# Minibinder mutations against nitrilotriacetate monooxygenase component B

A phenylalanine on a β-strand stands out at this site on Cupriavidus nitrilotriacetate monooxygenase component B, amid arginine-bearing helices and polar loops. All structures and binding changes here come from computer prediction, not experiment.

Target sequence: MTDAREFRNALGRFATGVTIVTTRTPDGEPWGVTVNSFSSVSLEPRLVLWSLAKKSYSLEAFQKTGSFVIHVLAADQEHVSNRFARGAEGKFSGVPCTDGIDGSPVLSGCAAVFQCRNTHQYDGGDHIIFLGEVRHFDTSDRESLLFYKGNYARTANALTELSELIRTEYVAAT

Starting binder, 72 residues: MKREFFDEEDEKMYRDLFSYLNELIEENPGLSEEEIEEEFLDKLYEISPALYENKRLGREAFREVLRDVRAQ

The two are predicted to dock like this:
Amino acid sequence: MTDAREFRNALGRFATGVTIVTTRTPDGEPWGVTVNSFSSVSLEPRLVLWSLAKKSYSLEAFQKTGSFVIHVLAADQEHVSNRFARGAEGKFSGVPCTDGIDGSPVLSGCAAVFQCRNTHQYDGGDHIIFLGEVRHFDTSDRESLLFYKGNYARTANALTELSELIRTEYVAAT
Amino acid sequence: MKREFFDEEDEKMYRDLFSYLNELIEENPGLSEEEIEEEFLDKLYEISPALYENKRLGREAFREVLRDVRAQ
Repeated sequence: MTDAREFRNALGRFATGVTIVTTRTPDGEPWGVTVNSFSSVSLEPRLVLWSLAKKSYSLEAFQKTGSFVIHVLAADQEHVSNRFARGAEGKFSGVPCTDGIDGSPVLSGCAAVFQCRNTHQYDGGDHIIFLGEVRHFDTSDRESLLFYKGNYARTANALTELSELIRTEYVAAT
Repeated sequence: MKREFFDEEDEKMYRDLFSYLNELIEENPGLSEEEIEEEFLDKLYEISPALYENKRLGREAFREVLRDVRAQ
């Protein structure tokens, strides 16, 4: 157990973005899960990947659908990240979203959105690796939410803006 | 029991974690709270690595489930 924790700590030294991956099962039920395993794979064809724990409650939903949507979260979307970190159905109540080209939920306010075909799934030990072909993508000017050493993090621009707001409020209150 | 961290949409996850922690404590009465927390977080990683990897969320989940197990 100590060795596994040390390995997870070592993995956490690699700063990542934060993503939510969504799908809609054939019965119409929307699913979403927060992961930090998103990676680019190929420009031609346009391929990305992500992985999901085999014991995740949403695994079956993602395995049996033909599509998914990957959302790169913006710096102000920690609350959205936290909401979907539990990986269960029903998290969409009160969440602003639209239907994507294949019917999966598309969340608003993100730094980037990739709408994908679910092309391949590979065994990854205690995870499944999902390969997606990007059929449509959108980007915005929003700074990305980061994850590092078990904590959310920000780009330098986002931290500078927040620091200036805090300093102004402190000076005003004195 | 009033849940502050898990909501009704988390019912399956909450119940699975509650049952796990309850059995762990009953079968291992000598474990310290730190040892119990570590076993809980290992279980949580199996279900939701995002909750375990986010140190604040994982500890909040543990505190709520432990409180509820102890209160029954």

## Round 1: E9Y+K12R

Binder E9 lies in a loop and K12 in helix 1. The starting design has no reliable placement on the target, so neither has defined contacts. The modelled interface improves greatly, and this variant becomes the current lead. Y9 rests against target G90, K91 and S93, hydrogen bonding to S93, while R12 lies against target Y57. Either mutation could be responsible.

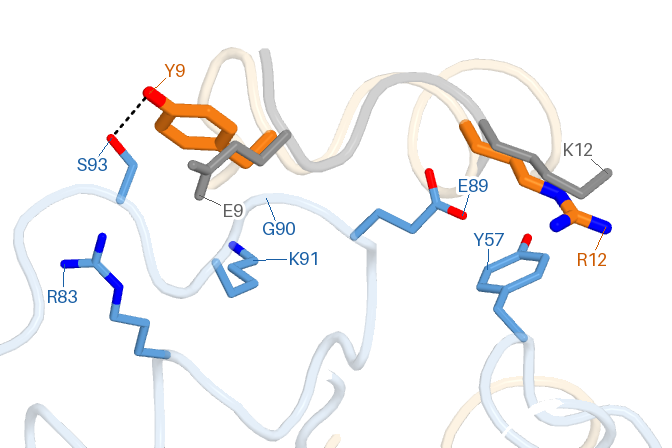
E9Y+K12R near target Y57, G90, K91 and S93, with old side chains gray, new ones orange and target residues blue. These views use one predicted model apiece and draw its polar contacts as dashes; the text follows the consensus of the predictions, so the two can differ.

## Round 2: L51D+N54S

L51, in binder helix 3, grazes target A85 and R86. Loop residue N54 contacts target F147 and hydrogen bonds to Y152. The pair is expected to hurt badly, leaving no dependable binding mode. Aspartate may be costly to bury, and serine may fall short of the aromatic rings.

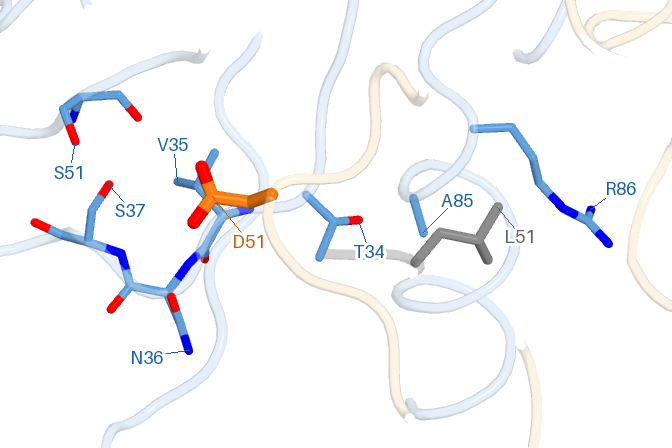
L51D near target A85 and R86, overlaid on the earlier design's pose.

## Round 3: M13F+K55P

Binder M13, in helix 1, touches target Y57 and R86. Binder K55, in helix 4, meets target G150 through a hydrogen bond between backbones. The modelled interface deteriorates sharply, and the binder's placement becomes uncertain. Proline cannot donate a backbone hydrogen bond, and a rigid ring may fit poorly where flexible methionine sits.

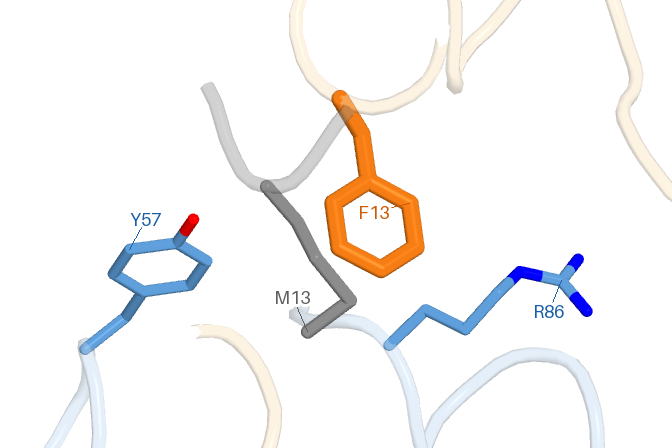
M13F with target Y57 and R86.

## Round 4: E38K+E39A

Both glutamates are in binder helix 2. E38 touches target R5, with a backbone hydrogen bond, while E39 only brushes it. Replacing them is expected to do major harm, and no clear pose remains. Making this patch more positive may disfavor its approach to the arginine.

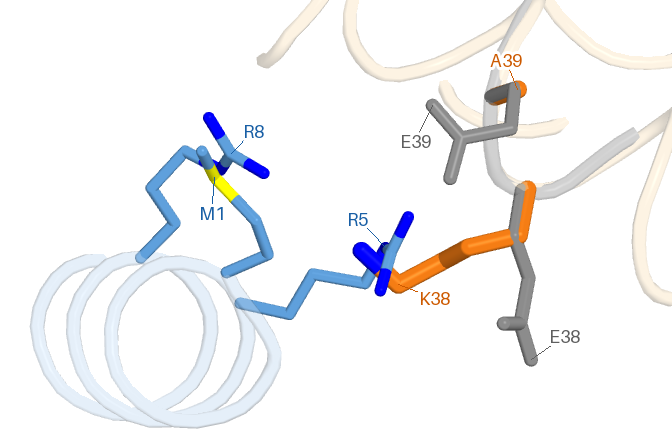
E38K+E39A near target R5 and R8, overlaid on the earlier design's pose.

## Round 5: Y9D+Y52F

Binder Y9 covers target G90, K91 and S93, while Y52, in helix 3, touches and hydrogen bonds to target R8. The modelled interface deteriorates severely, with no trustworthy placement. Aspartate brings negative charge near target E89 and phenylalanine lacks tyrosine's hydroxyl, so either could be at fault.

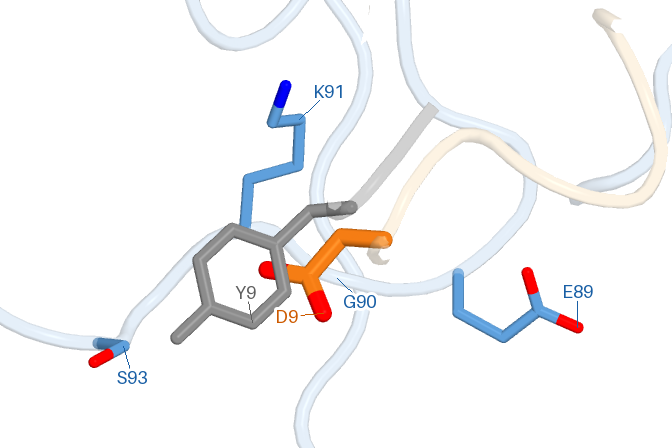
Y9D beside target E89, G90, K91 and S93.

## Round 6: Y9S

Binder Y9, with its hydrogen bond to target S93, now changes alone. The modelled interface improves, and Y9S joins K12R in the current lead. S9 touches and hydrogen bonds to target K91, and binder R12 gains a salt bridge to target E89. Binder E38 and D42 lose their contacts with target R5. The smaller residue may let the binder settle closer to the E89–K91 loop, evidently without needing R5.

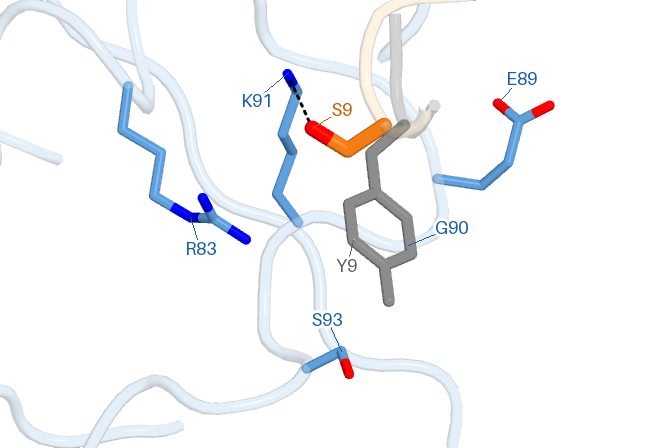
Y9S beside target E89, G90, K91 and S93.

## Round 7: Y52R+K55W

Binder Y52 lies against target R8 and K55 against target G150, each with a backbone hydrogen bond. This combination is expected to hurt greatly, and the binder has no settled position. R52 could be repelled by R8, or tryptophan could crowd the close approach to G150.

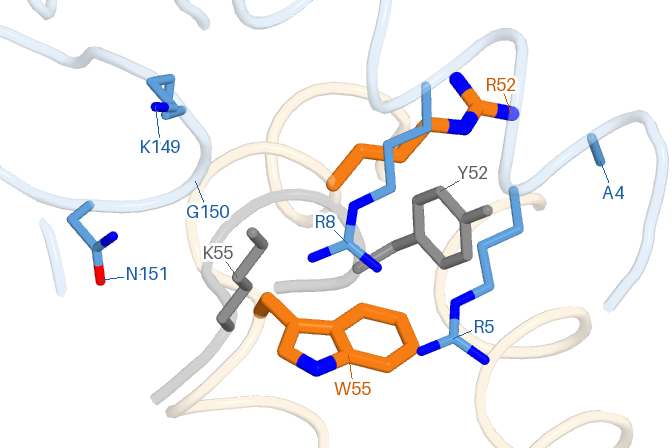
Y52R+K55W near target R8, K149 and G150, overlaid on the earlier design's pose.

## Round 8: R12G+N54L

Binder R12 contacts target Y57 and pairs with E89, while N54 touches target F147. The modelled interface deteriorates steeply, leaving the pose unresolved. Glycine removes the salt-bridging side chain and tends to destabilize helices, which could mask any effect of leucine.

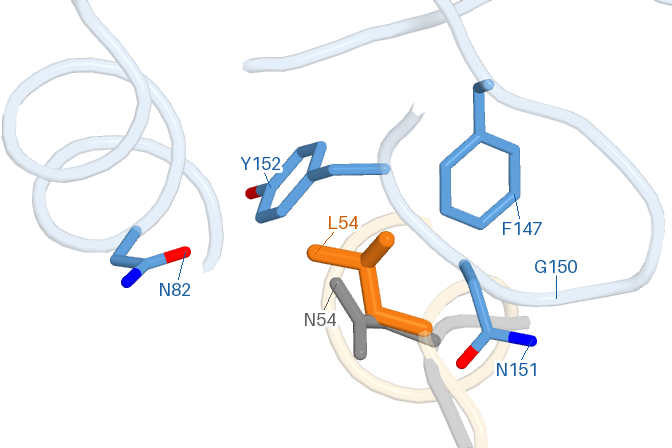
N54L near target F147 and Y152, overlaid on the earlier design's pose.

## Round 9: S9Q+S48W

These binder loop serines make hydrogen bonds, S9 to target K91 and S48 to the backbone of target A85. A large loss in predicted binding follows, with no reliable pose. Tyrosine was accommodated at position 9, so size alone is a weak explanation there. Tryptophan at 48 may be too bulky so near the target backbone.

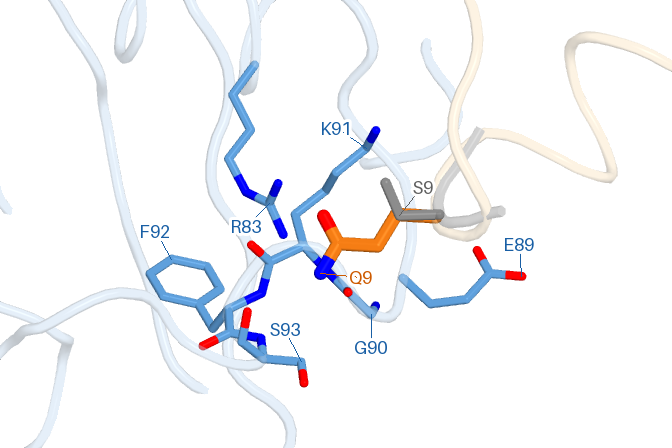
S9Q near target E89, K91 and S93, overlaid on the earlier design's pose.

## Round 10: R56I+L57H

In binder helix 4, R56 has no consistent target partner and L57 rests against target N82. The modelled interface deteriorates heavily, and no convincing placement emerges. Histidine may fit leucine's space poorly, though isoleucine could also disturb the helix.

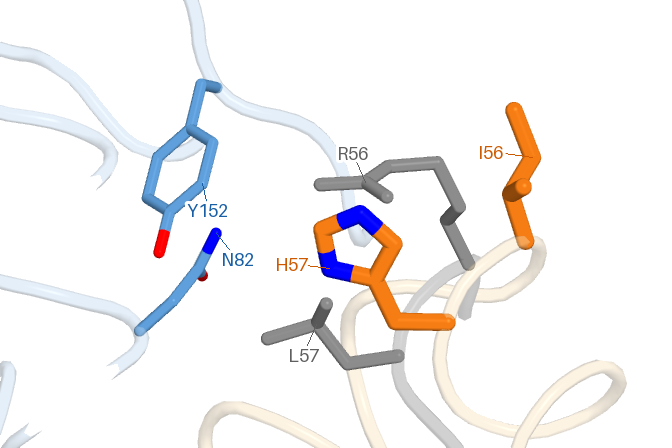
R56I+L57H with target N82 and Y152.

## Round 11: E53Y+N54D

Binder E53, in helix 3, hydrogen bonds to target N36 and, through backbone, to R8. Both it and N54 touch target F147. The mutations are expected to hurt substantially, although a pose survives. Y53 keeps the F147 contact but neither hydrogen bond, and D54 only skims target N82, F147, G150 and Y152. Binder R12 loses E89 and K55 loses G150. New contacts of binder S9 with G90 and E38 with R5 suggest an unfavorable shift of the whole binder.

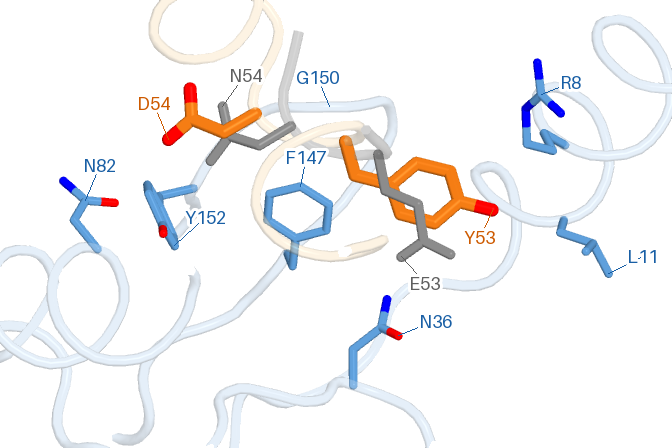
E53Y+N54D among target R8, N36, F147 and Y152.

## Round 12: L57F

Binder L57, next to target N82, is the only residue changed. The modelled interface deteriorates markedly. F57 still touches N82, but the salt bridge from binder R12 to target E89 disappears. The ring may nudge the binder out of position, although the local contacts do not explain so large a loss.

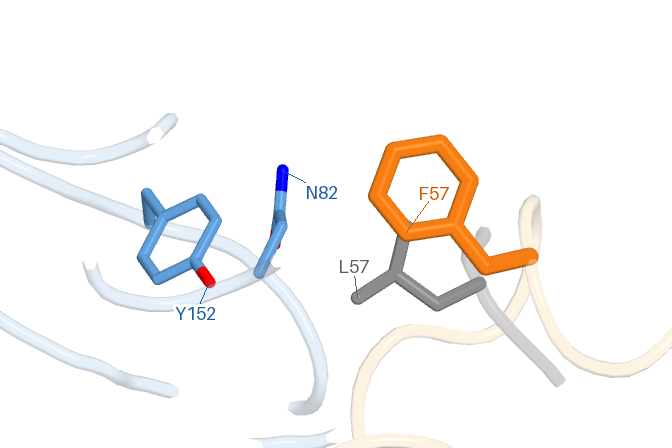
L57F with target N82 and Y152.

## Round 13: I47E+L57F

Binder I47, in helix 2, leans on target Y57, and binder L57 on target N82. Together the mutations are expected to hurt severely, and the pose becomes unreliable. L57F is already damaging alone, but placing a charge against the target's tyrosine ring may add to the problem.

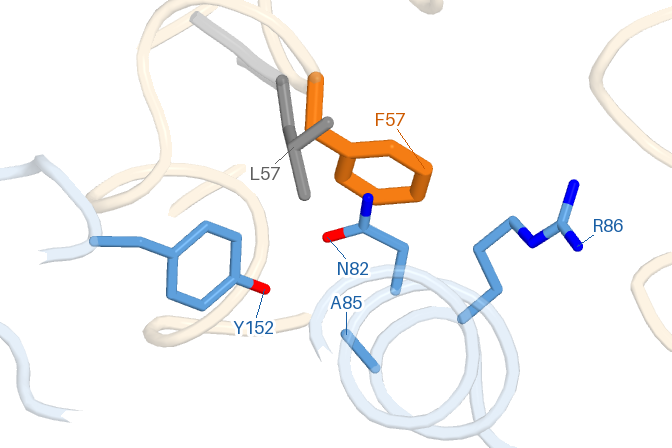
L57F near target N82, A85, R86 and Y152.

## Round 14: F5M+P49N

Binder loop residue F5 lies against target R86, with a backbone hydrogen bond. P49, in helix 3, touches target A53. Predicted binding falls sharply, with no well-defined placement. Methionine gives up an aromatic face suited to arginine, and asparagine lacks the rigidity that may position the start of helix 3.

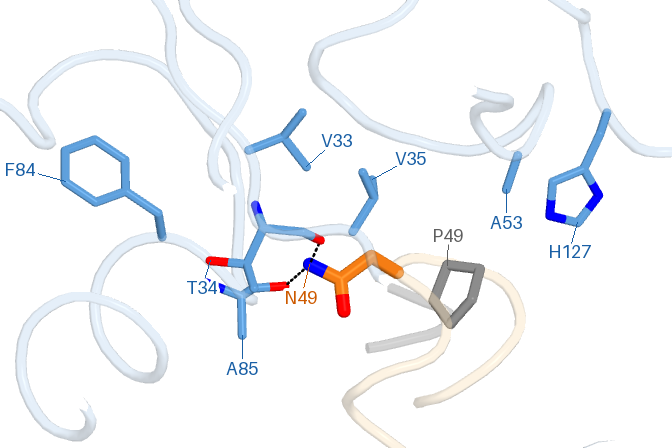
P49N near target T34, A53 and H127.

## Round 15: R12E+E46K

Binder R12 forms a salt bridge with target E89, and E46, in helix 2, forms one with target K55. The modelled interface deteriorates drastically and has no credible pose. Both reversals would bring like charges together, a plausible cause, though their effects cannot be separated.

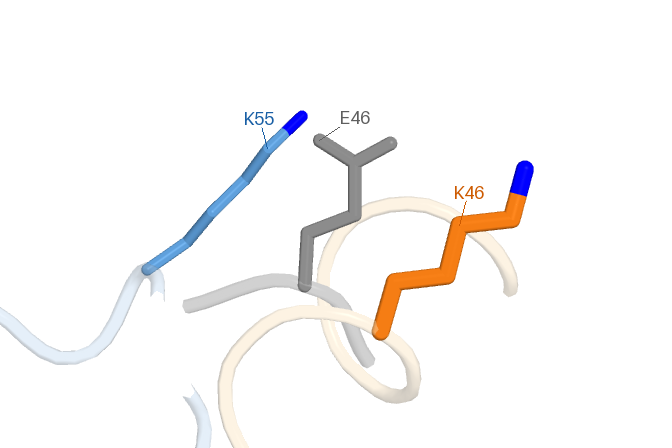
E46K beside target K55, overlaid on the earlier design's pose.

## Round 16: A50F+L51M

In binder helix 3, A50 touches target T34 and A85, and L51 touches A85 and R86. The pair is expected to help and becomes the current lead. F50 reaches target V18, T34, N36, A85, F147 and Y152, while M51 keeps leucine's partners. Binder F6 now meets R86, and binder K55 hydrogen bonds to the backbone of target K149. The phenyl ring probably fills a largely hydrophobic pocket that alanine leaves open, but neither mutation is tested alone.

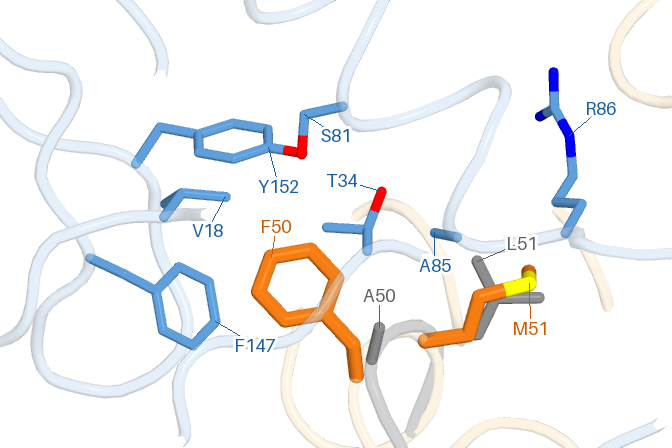
A50F+L51M among target V18, T34, A85, R86, F147 and Y152.

## What the target wants

The best design carries E9S+K12R+A50F+L51M, and its confidently modelled interface is far better than that of the start.

Final binder: MKREFFDESDERMYRDLFSYLNELIEENPGLSEEEIEEEFLDKLYEISPFMYENKRLGREAFREVLRDVRAQ

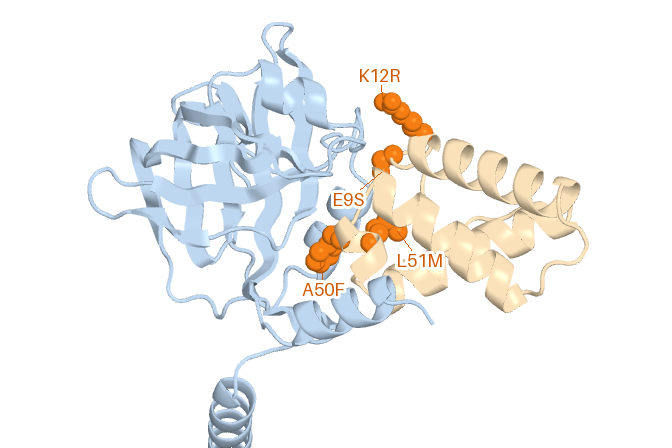
The final complex, with the target pale blue, the binder pale orange and side chains that differ from the start as orange spheres.

The predictions favor a nonpolar center, with an aromatic ring at binder position 50 reaching target V18, F147 and Y152, and methionine or leucine at 51. Binder F5, F6, M13 and M51 gather around target R86, while R12, M13 and I47 meet target Y57. Leucine is preferred to phenylalanine at binder 57.

Around this center, the models favor matched charges: binder R12 with target E89, D7 with R83, D10 with R86 and K91, and E46 with K55. Serine is preferred to tyrosine at binder 9. Hydrogen bonds also link binder S48 to target A85, E53 to N36, and K55 to K149 and G150.

The predictions argue against reversing salt-bridge charges, charging nonpolar contact positions, or putting proline or bulky rings where backbones approach closely. Most of these cautions come from paired mutations, so they are less certain than the preferences isolated at binder positions 9 and 57.